# Designing a minibinder against an ACT domain-containing protein

The target is an ACT domain-containing protein from unclassified Chloroflexota.

Target sequence: MAKQFVVQLENRPGELAHLAHAFAARGVNIQHVGCIGAGPLACMFVTTDDDAAARRILHGMGHEFIEGLPVIVEVEDRPGGLADVTAKLAAAGVNITGMLEVGRRPGVVDITFCVDDEAKARDALGLELEQPVGVGN

Starting binder sequence: NEELFIALFFAQHQFAYGVNEFRSSGDKADLEKLEKALEARRAKMLKKFSGSPEAQKTINAVFDRMFERIREAAQ

Folding the sequences together gives this model.
């Protein structure tokens, strides 16, 4: 499971391009990306195909960042699809601290949820780890 | 305040990821590391927003809640 990196950037021309170029120059592919900015500050959300390289790049550039495992949910692309998912999280007492669309395919929207209890969120949504620890694969 | 919103958003993700790391590891050193990091972030934010009593009130309320939840997680 790819780590999601949350990177704090100055919200000014060229900051995102510089970061994206740094990944590209080292052959690191961006898989999911989102950004939120307001006033002088922005946060970029990124998953890549190489966690160790992404970490080294971000550290070497001097960006303040954090990393964690995202909860990515396949949401039906229909009226009420998102409401159903968010209602399940609410019923389980899981707080959503962030949400971004990270992919779209026919009939499905892939949404990354940042939550305060990842295991509880996965359980509430009926999600199992693709490669859970201690389960044969 | 747009800048405050982004800074608190980042801090809340730092909290969430740190607590999840502790829940995965079972090692209370992860909570201690998180608590130390969040205290440093609060101090930095209070200094940055020193000219706004409303911003400082909001910062403290958000961080107090996060520390309360860390204490609960440690039990």
């Amino acid at each position: 499971m790819a780590k999601q990196f949350v990177v704090q950037l100055e919200n000014r021309p060229g900051e995102l391009a510089h970061l994206a170029h740094a990944f590209a120059a080292r052959g690191v592919n961006i898989q999911h990306v989102g950004c939120i900015g307001a006033g002088p500050l922005a946060c970029m959300f990124v998953t890549t195909d190489d966690d160790a390289a992404a970490r080294r790049i971000l550290h070497g550039m001097g960006h303040e960042f954090i990393e964690g495992l995202p909860v990515i949910v396949e949401v039906e692309d229909r009226p009420g699809g998102l409401a159903d998912v968010t209602a399940k999280l609410a019923a389980a007492g899981v707080n959503i601290t962030g949400m971004l669309e990270v992919g779209r395919r026919p009939g499905v929207v892939d949404i990354t949820f940042c939550v305060d209890d990842e295991a509880k969120a996965r359980d509430a949504l009926g999600l199992e780890l693709e490669q859970p620890v201690g389960v044969g694969n | 305040n747009e800048e405050l919103f982004i800074a608190l958003f980042f801090a809340q993700h730092q909290f969430a990821y740190g607590v999840n790391e502790f829940r995965s590891s079972g090692d209370k050193a992860d909570l201690e590391k998180l608590e130390k990091a969040l205290e440093a972030r609060r101090a930095k934010m209070l200094k940055k927003f020193s000219g706004s009593p409303e911003a400082q009130k909001t910062i403290n309320a958000v961080f107090d809640r996060m520390f309360e939840r860390i204490r609960e997680a440690a039990q």

All structures and binding outcomes here are computational predictions, and none has been measured.

## 1. I6F/F10Y/R69L

The starting binder is our working design. This variant puts a ring at I6 and a hydroxyl on F10, both in the binder's first helix, and removes the charge of R69 in its third. The starting pose is too uncertain to say what these residues touch.

With I6F/F10Y/R69L in place, the target is predicted to be engaged about as well as before. The pose remains uncertain, and the working design stays.

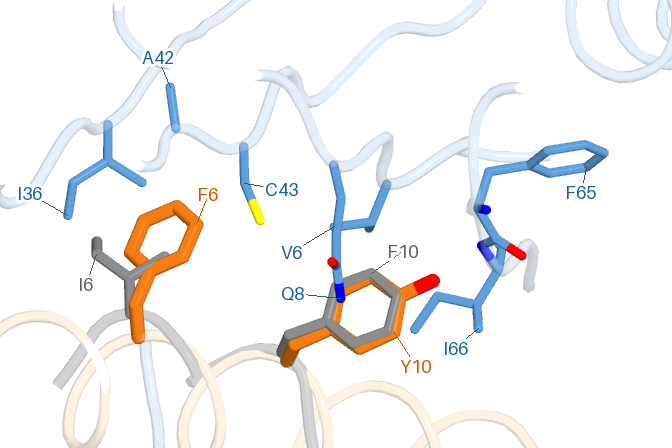
F10Y and I6F, with old side chains in gray, new ones in orange and target residues including V6, I36, C43 and I66 in blue. Here and below, any dashes link polar atoms that lie close in one sampled model; the text follows the consensus of the predictions, so the two can differ.

## 2. I6E/H13S/R23I

Along the first helix, I6 becomes acidic, H13 shrinks to serine and R23 turns hydrophobic. None has a known partner.

Introducing I6E/H13S/R23I is expected to lower binding. No reliable pose emerges to explain why, and the changes are dropped.

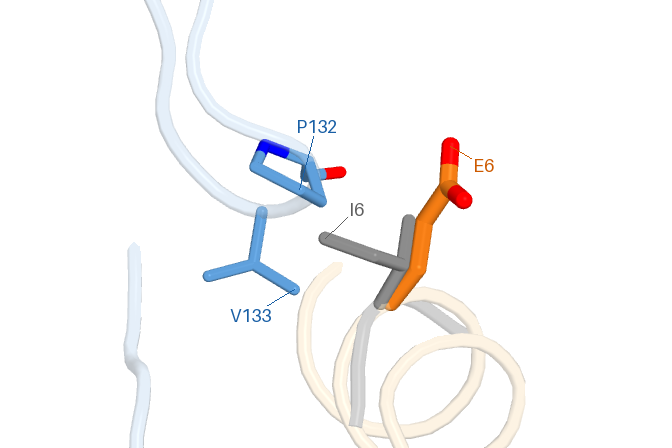
I6E with target P132 and V133, the old binder laid onto the new pose.

## 3. Q14K/R41N

This variant adds a positive charge at Q14 in the first helix and removes one at R41 in the second. Neither old residue can be placed against the target.

When Q14K/R41N is applied, predicted contact with the target weakens. Net charge is unchanged, so placement may matter, though the uncertain pose cannot confirm it. We keep the starting design.

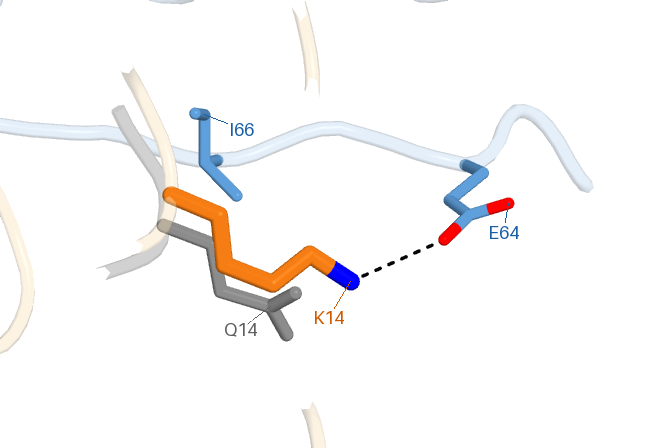
Q14K with target E64 and I66.

## 4. F5Y/F10V/Y17A

Three first-helix aromatics change, all without established contacts: F5 gains a hydroxyl, while F10 and Y17 lose their rings.

With F5Y/F10V/Y17A in place, modelled engagement is worse, and the variant is discarded. Losing hydrophobic surface is a plausible cause, but there is no dependable pose to check.

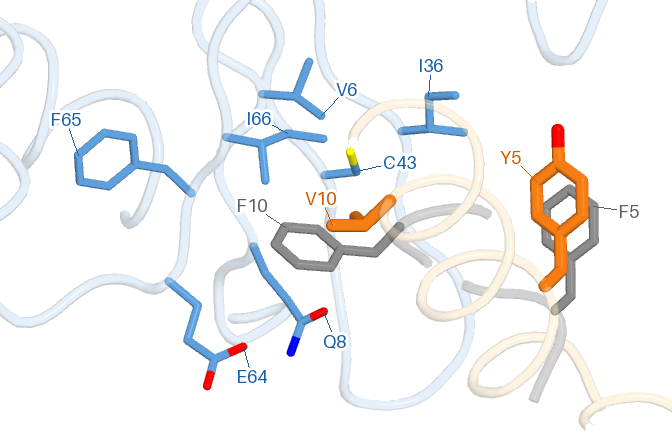
F10V and F5Y with target residues including V6, I36, C43 and I66.

## 5. E2S/F9Q/N20H

The first helix gives up the charge of E2, trades the F9 ring for an amide and gains a histidine at N20. What the old residues touch is unresolved.

Introducing E2S/F9Q/N20H lowers predicted binding. The pose is again too doubtful to offer a reason, so nothing carries forward.

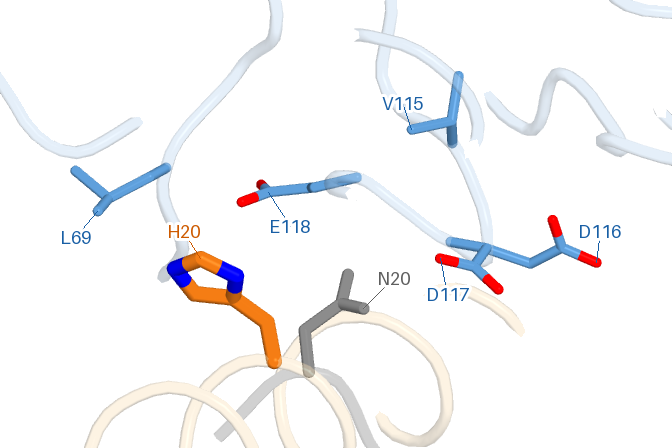
N20H with target L69 and V115 through E118.

## 6. I6G/H13M/Y17D

I6, H13 and Y17 lie along one face of the first helix, with no assigned partners. They become glycine, methionine and aspartate.

When I6G/H13M/Y17D is applied, contact with the target should weaken, according to the prediction. Glycine and aspartate both tend to destabilize helices, which could contribute, but the pose is unsettled. The working design stands.

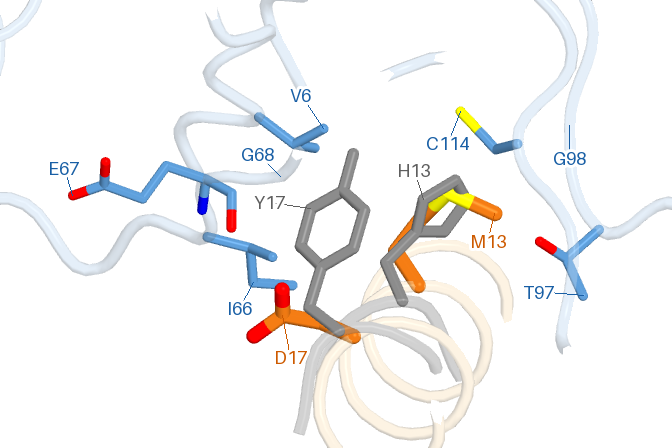
H13M and Y17D with target residues including V6, I66, T97 and C114.

## 7. F10K/R41Q

A charged lysine replaces the F10 ring in the first helix, and R41 in the second becomes neutral. Their original contacts are unknown.

With F10K/R41Q in place, the target is predicted to be engaged less well. No trustworthy pose separates the two effects, and both changes are set aside.

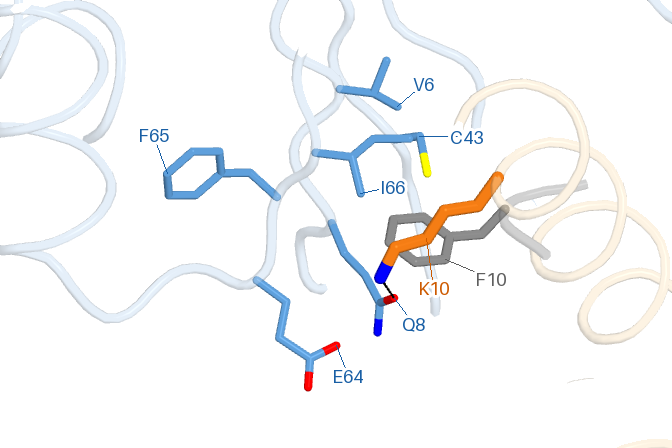
F10K with target residues including V6, C43, E64 and I66.

## 8. E2D/I6A

Two side chains near the start of the first helix get shorter, neither with a known partner.

Introducing E2D/I6A is expected to reduce binding. Shorter side chains may reach less of the target, but that is a guess without a settled pose. The starting design remains in use.

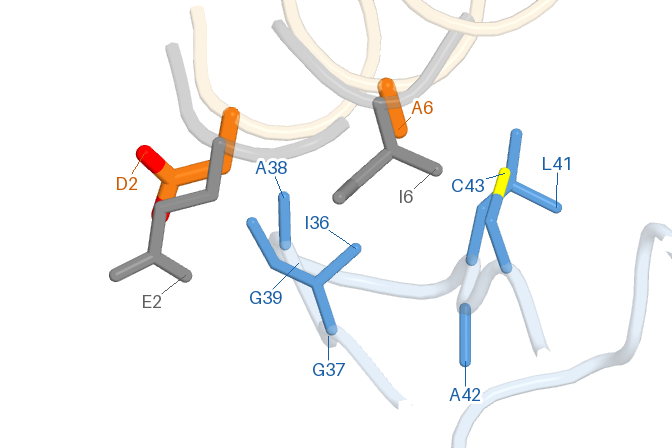
I6A and E2D with target residues including I36, A38, G39 and L41.

## 9. A7R/S24Q

Two small residues in the first helix, A7 and S24, become long and polar. Neither has a defined contact beforehand.

When A7R/S24Q is applied, predicted contact with the target strengthens, and this becomes the working design.

There is now a pose we can read. Binder R7 rests against target L41, while binder Q24 only grazes target L69 and the Q131–G134 stretch. Arginine's long hydrocarbon stem can cover a leucine that alanine might not reach, which may help seat the helix. The changes arrive together, however, so neither earns sole credit.

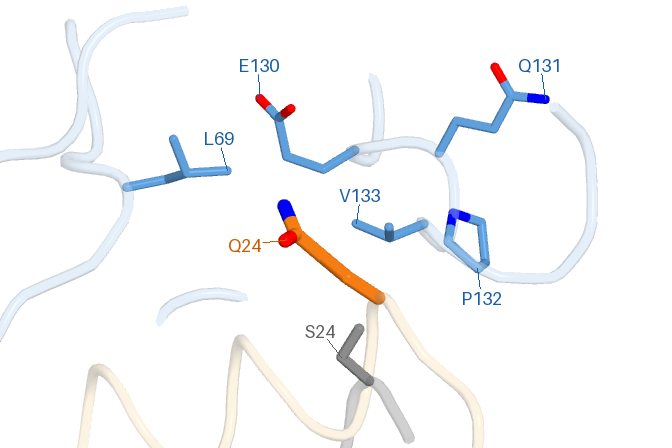
S24Q with target L69 and E130 through V133.

## 10. F9L/Q12R/H13K

These changes sit midway along the first helix. Binder F9 packs against target I36, C43, F45 and T97, and binder Q12 just brushes that T97. Binder H13 lies against target F45, T97 and C114, hydrogen bonding to T97.

With F9L/Q12R/H13K in place, modelled engagement is far better. All three changes carry forward.

The pose shifts. Binder L9 keeps target I36, C43 and F45 and adds C114, while binder R12 meets target D116. Binder K13 packs on target F45 and C114, hydrogen bonds to the F113 backbone and forms a salt bridge with E118. Elsewhere, binder I6 picks up target I36 and binder A16 meets target E118, though binder R23 loses its salt bridge to target D117.

The likely explanation is shared: leucine fits the hydrophobic strands, while two long basic side chains suit the acidic D116–E118 stretch beside them.

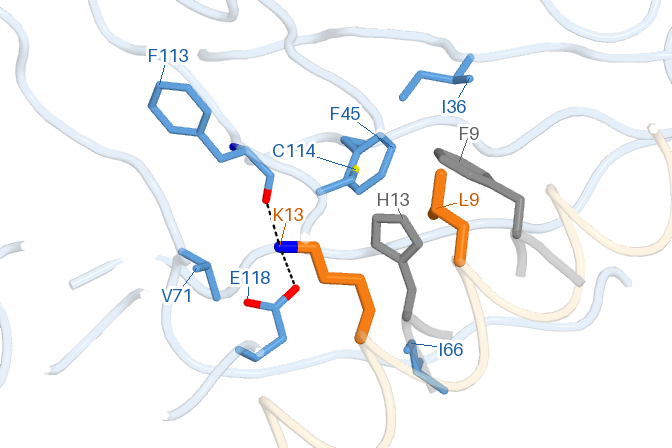
H13K and F9L with target residues including I36, F45, F113, C114 and E118.

## 11. K13Q/Y17F/N20Q

This variant neutralizes binder K13, the partner of target F45, F113, C114 and E118. It also removes the hydroxyl from binder Y17, which hydrogen bonds to target Q4 and covers V6, I66–G68 and V71. Binder N20, only grazing target L69 and R122, gets longer.

Introducing K13Q/Y17F/N20Q lowers predicted binding, so the working design stays.

Binder Q13 touches only target I66, binder F17 loses target Q4 and V71, and binder L9 leaves target I36 and F45. A new hydrogen bond from binder Q20 to the target's L69 backbone apparently cannot compensate. Losing the lysine's contacts is a plausible cause, though it is not tested alone.

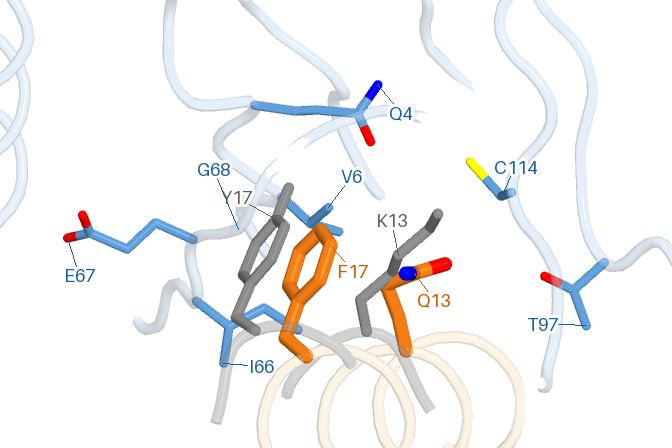
Y17F and K13Q with target residues including Q4, V6, I66 and C114.

## 12. E2W/R12H

Binder E2, at the tip of the first helix, packs on target A38 and G39 and hydrogen bonds to the G39 backbone. Binder R12 lies against target D116. Both become aromatic.

When E2W/R12H is applied, contact with the target is expected to weaken. Neither change is kept.

Binder W2 touches only target A38, and nearby binder I6 loses target G37 and A42, so the bulky ring may disturb this end of the helix. Binder H12 still reaches target D116, but a mostly neutral histidine probably complements it less well than arginine.

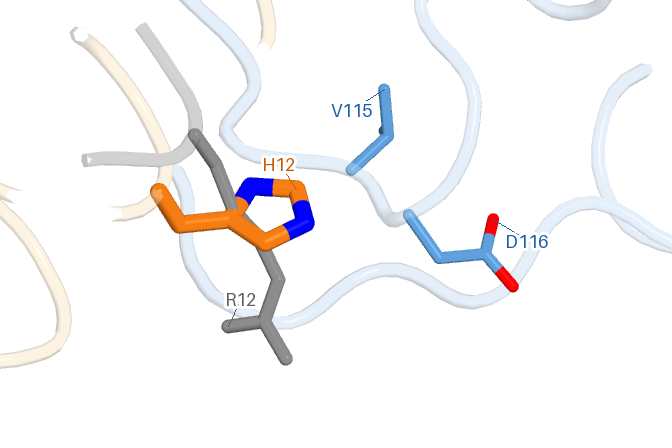
R12H with target V115 and D116.

## 13. R7M/R12Q/K13I

Three positive charges leave the first helix: R7 on target L41, R12 on target D116, and K13, which bridges to target E118 and bonds to the F113 backbone.

With R7M/R12Q/K13I in place, predicted engagement is far worse, and the variant is discarded.

Binder M7 still covers target L41, but binder Q12 has no lasting contact. Binder I13 packs on target V6, F45, I66 and C114, yet its side chain cannot make lysine's polar bonds. Binder I6 and L9 both lose target I36. Hydrophobic packing at position 13 seems a poor trade for polar links to the acidic stretch.

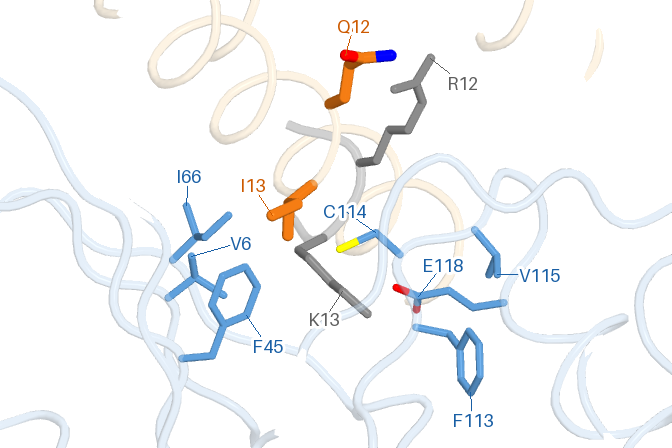
K13I and R12Q with target residues including F45, F113, C114 and E118.

## 14. E2D/F10Y/Y17Q

Binder F10 sits among target V6, Q8, C43 and E64–I66, and here gains a hydroxyl. Binder Y17, spread over target Q4, V6, I66–G68 and V71, loses its ring. Binder E2, beside target A38 and G39, is shortened.

Introducing E2D/F10Y/Y17Q is predicted to lower binding sharply. We keep the working design.

Binder Y10 gains a hydrogen bond to the target's F65 backbone but loses V6. Binder Q17 retains only target I66 and G68, and binder D2 only target A38. Binder L9, R12 and K13 also shed contacts. The broad surface that a ring covers at position 17 may be the main loss, although tyrosine at position 10 could contribute.

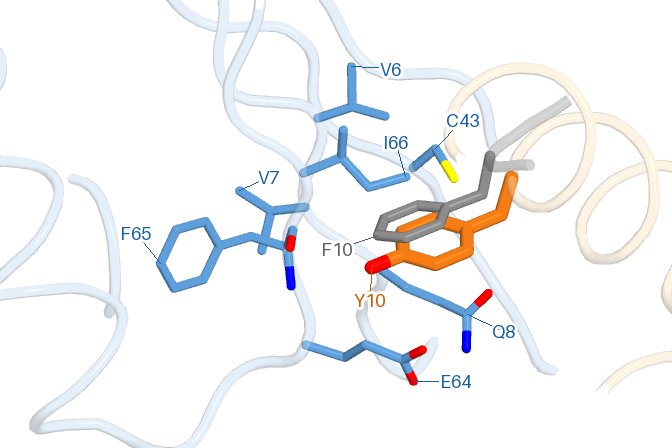
F10Y with target residues including V6, C43, F65 and I66.

## 15. K13I/A16N

Isoleucine again replaces binder K13, with its bonds to target F113 and E118. One helical turn away, binder A16, which packs on target E118, becomes asparagine.

When K13I/A16N is applied, modelled contact with the target weakens greatly, and both changes are dropped.

Binder I13 finds the same hydrophobic partners as in variant 13, while binder N16 only skims target V115 and E118. Neither replaces the lysine's polar bonds. Two large setbacks now share K13I, which casts suspicion on it without isolating it.

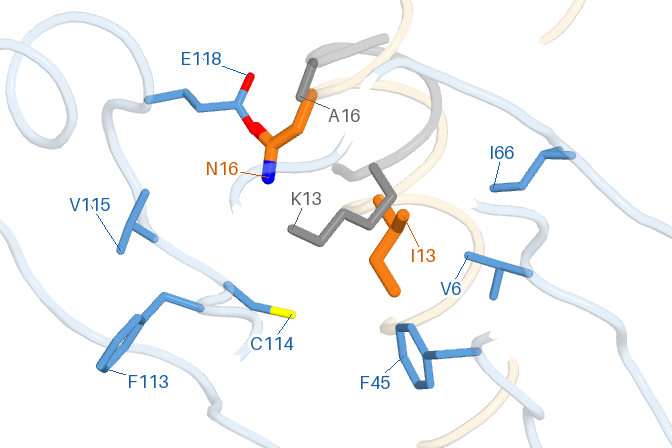
K13I and A16N with target residues including F45, F113, V115 and E118.

## 16. R7Q/Q14K/K44S

In the first helix, binder R7 rests on target L41 and binder Q14 on target I66. In the second, binder K44 forms a salt bridge with target E64. The variant removes the charges at 7 and 44 and adds one at 14.

With R7Q/Q14K/K44S in place, the target is predicted to be engaged much less well. The working design stands.

Binder Q7 and K14 keep their predecessors' partners, but binder S44 makes no stable contact, and binder L9 loses target I36 and C114. The missing salt bridge may matter. So may lysine at position 14, which also features in the weaker variant 3.

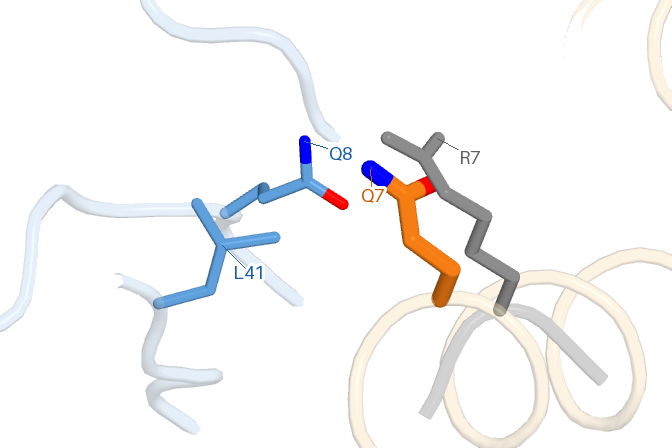
R7Q with target Q8 and L41.

## 17. F10A/Q14M/Q24M

Binder F10 gives up the ring that contacts target V6, Q8, C43 and E64–I66. Methionines replace binder Q14, on target I66, and binder Q24, on target L69.

Introducing F10A/Q14M/Q24M is expected to cut binding substantially, so none of it carries forward.

Binder A10 hardly reaches target C43 and I66, and neighboring binder L9 loses target I36 and C43. Binder M14 stays on target I66, while binder M24 moves to target L129 and E130. Alanine probably leaves a gap that neither methionine fills, consistent with the setbacks in variants 4 and 7, which also remove this ring.

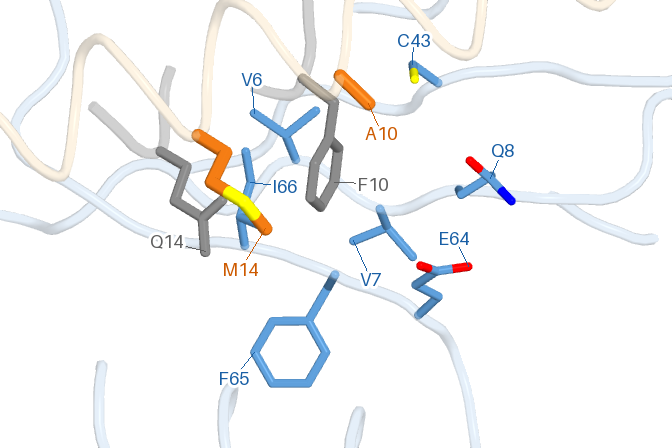
F10A and Q14M with target residues including V6, Q8, C43 and I66.

## 18. I6M/A16Q/Y17F

Binder I6, against target I36–A38, L41 and A42, becomes a flexible methionine. Binder A16, touching target E118, grows into glutamine. Binder Y17 keeps its ring but gives up the hydroxyl that bonds to target Q4.

When I6M/A16Q/Y17F is applied, predicted contact with the target strengthens. This becomes the working design.

Binder M6 keeps the old partners and adds target C43. Binder Q16 packs on target P70 and V71 and hydrogen bonds to E118 and the backbones of V71 and F113. Binder F17 trades target V71 for L69 and P70. Binder K13 loses its bonds to target F113 and E118 but now bonds to target Q4, while binder R12 bonds to the target's D116 backbone.

Polar partners seem to be handed along, with glutamine taking over from lysine and lysine from tyrosine. That could explain why Y17F is accommodated here, whereas variant 11 lacks both K13 and Q16. Glutamine also appears to reach farther than the asparagine of variant 15. Still, no single change is isolated.

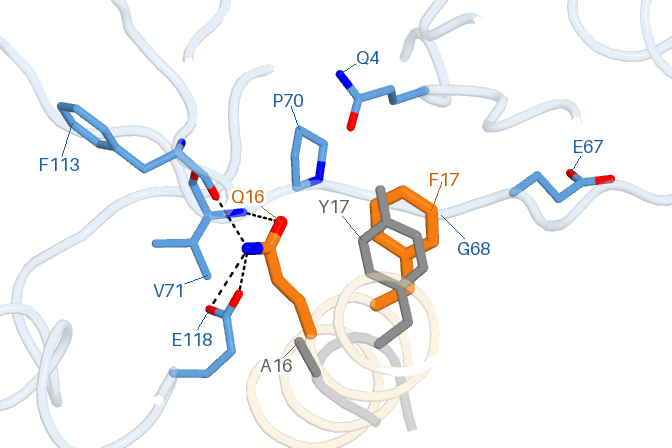
Y17F and A16Q with target residues including Q4, P70, V71, F113 and E118.

## 19. E2G/L8N/A55D

Binder E2 loses the side chain that lies beside target A38 and G39. Binder L8 in the first helix and A55 in the third, neither in steady contact with the target, become polar.

With E2G/L8N/A55D in place, modelled engagement is about the same, and the working design stays.

Binder G2 only brushes target A38 and G39, while binder N8 and D55 remain off the interface. The hydrogen bond to the target's G39 backbone disappears at no evident cost, suggesting that it is dispensable.

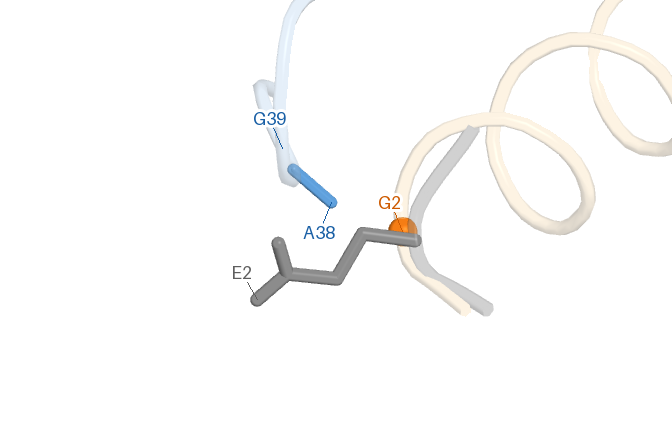
E2G with target A38 and G39.

## What this target wants from a binder

The best design overall is variant 18, combining I6M/A7R/F9L/Q12R/H13K/A16Q/Y17F/S24Q. It has a confidently modelled interface and is predicted to bind far better than the starting design.

Final binder sequence: NEELFMRLLFARKQFQFGVNEFRQSGDKADLEKLEKALEARRAKMLKKFSGSPEAQKTINAVFDRMFERIREAAQ

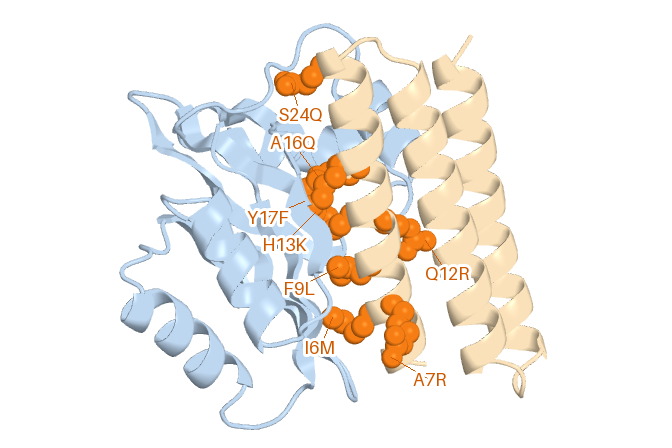
The final complex, with the target in pale blue, the binder in pale orange and side chains that differ from the start as orange spheres.

The predictions favor one helix laying a hydrophobic stripe across the target's strands. That means methionine at binder position 6 over target I36–A38 and L41–C43, and leucine at 9 against target I36, F45 and C114. It also means rings at binder positions 10 and 17, flanking target V6 and I66, with phenylalanine at both in the best design.

Alongside that stripe, they favor long polar side chains: binder R7 over target L41, binder R12 at target D116, binder K13 reaching target Q4, and binder Q16 bonding to target E118 and the nearby backbone. The other helices add salt bridges, from binder R41 to target E64 and from binder R65 to target D117. Since changes always come in groups, the evidence supports this combination more firmly than any one residue.

The predictions argue against removing the rings at binder positions 10 and 17, shrinking position 6, or stripping the positive charge from 12 and 13. They also disfavor hydrophobic bulk as a substitute for the polar reach of K13. Binder positions 8 and 55 look tolerant, and position 2 appears able to do without its side chain.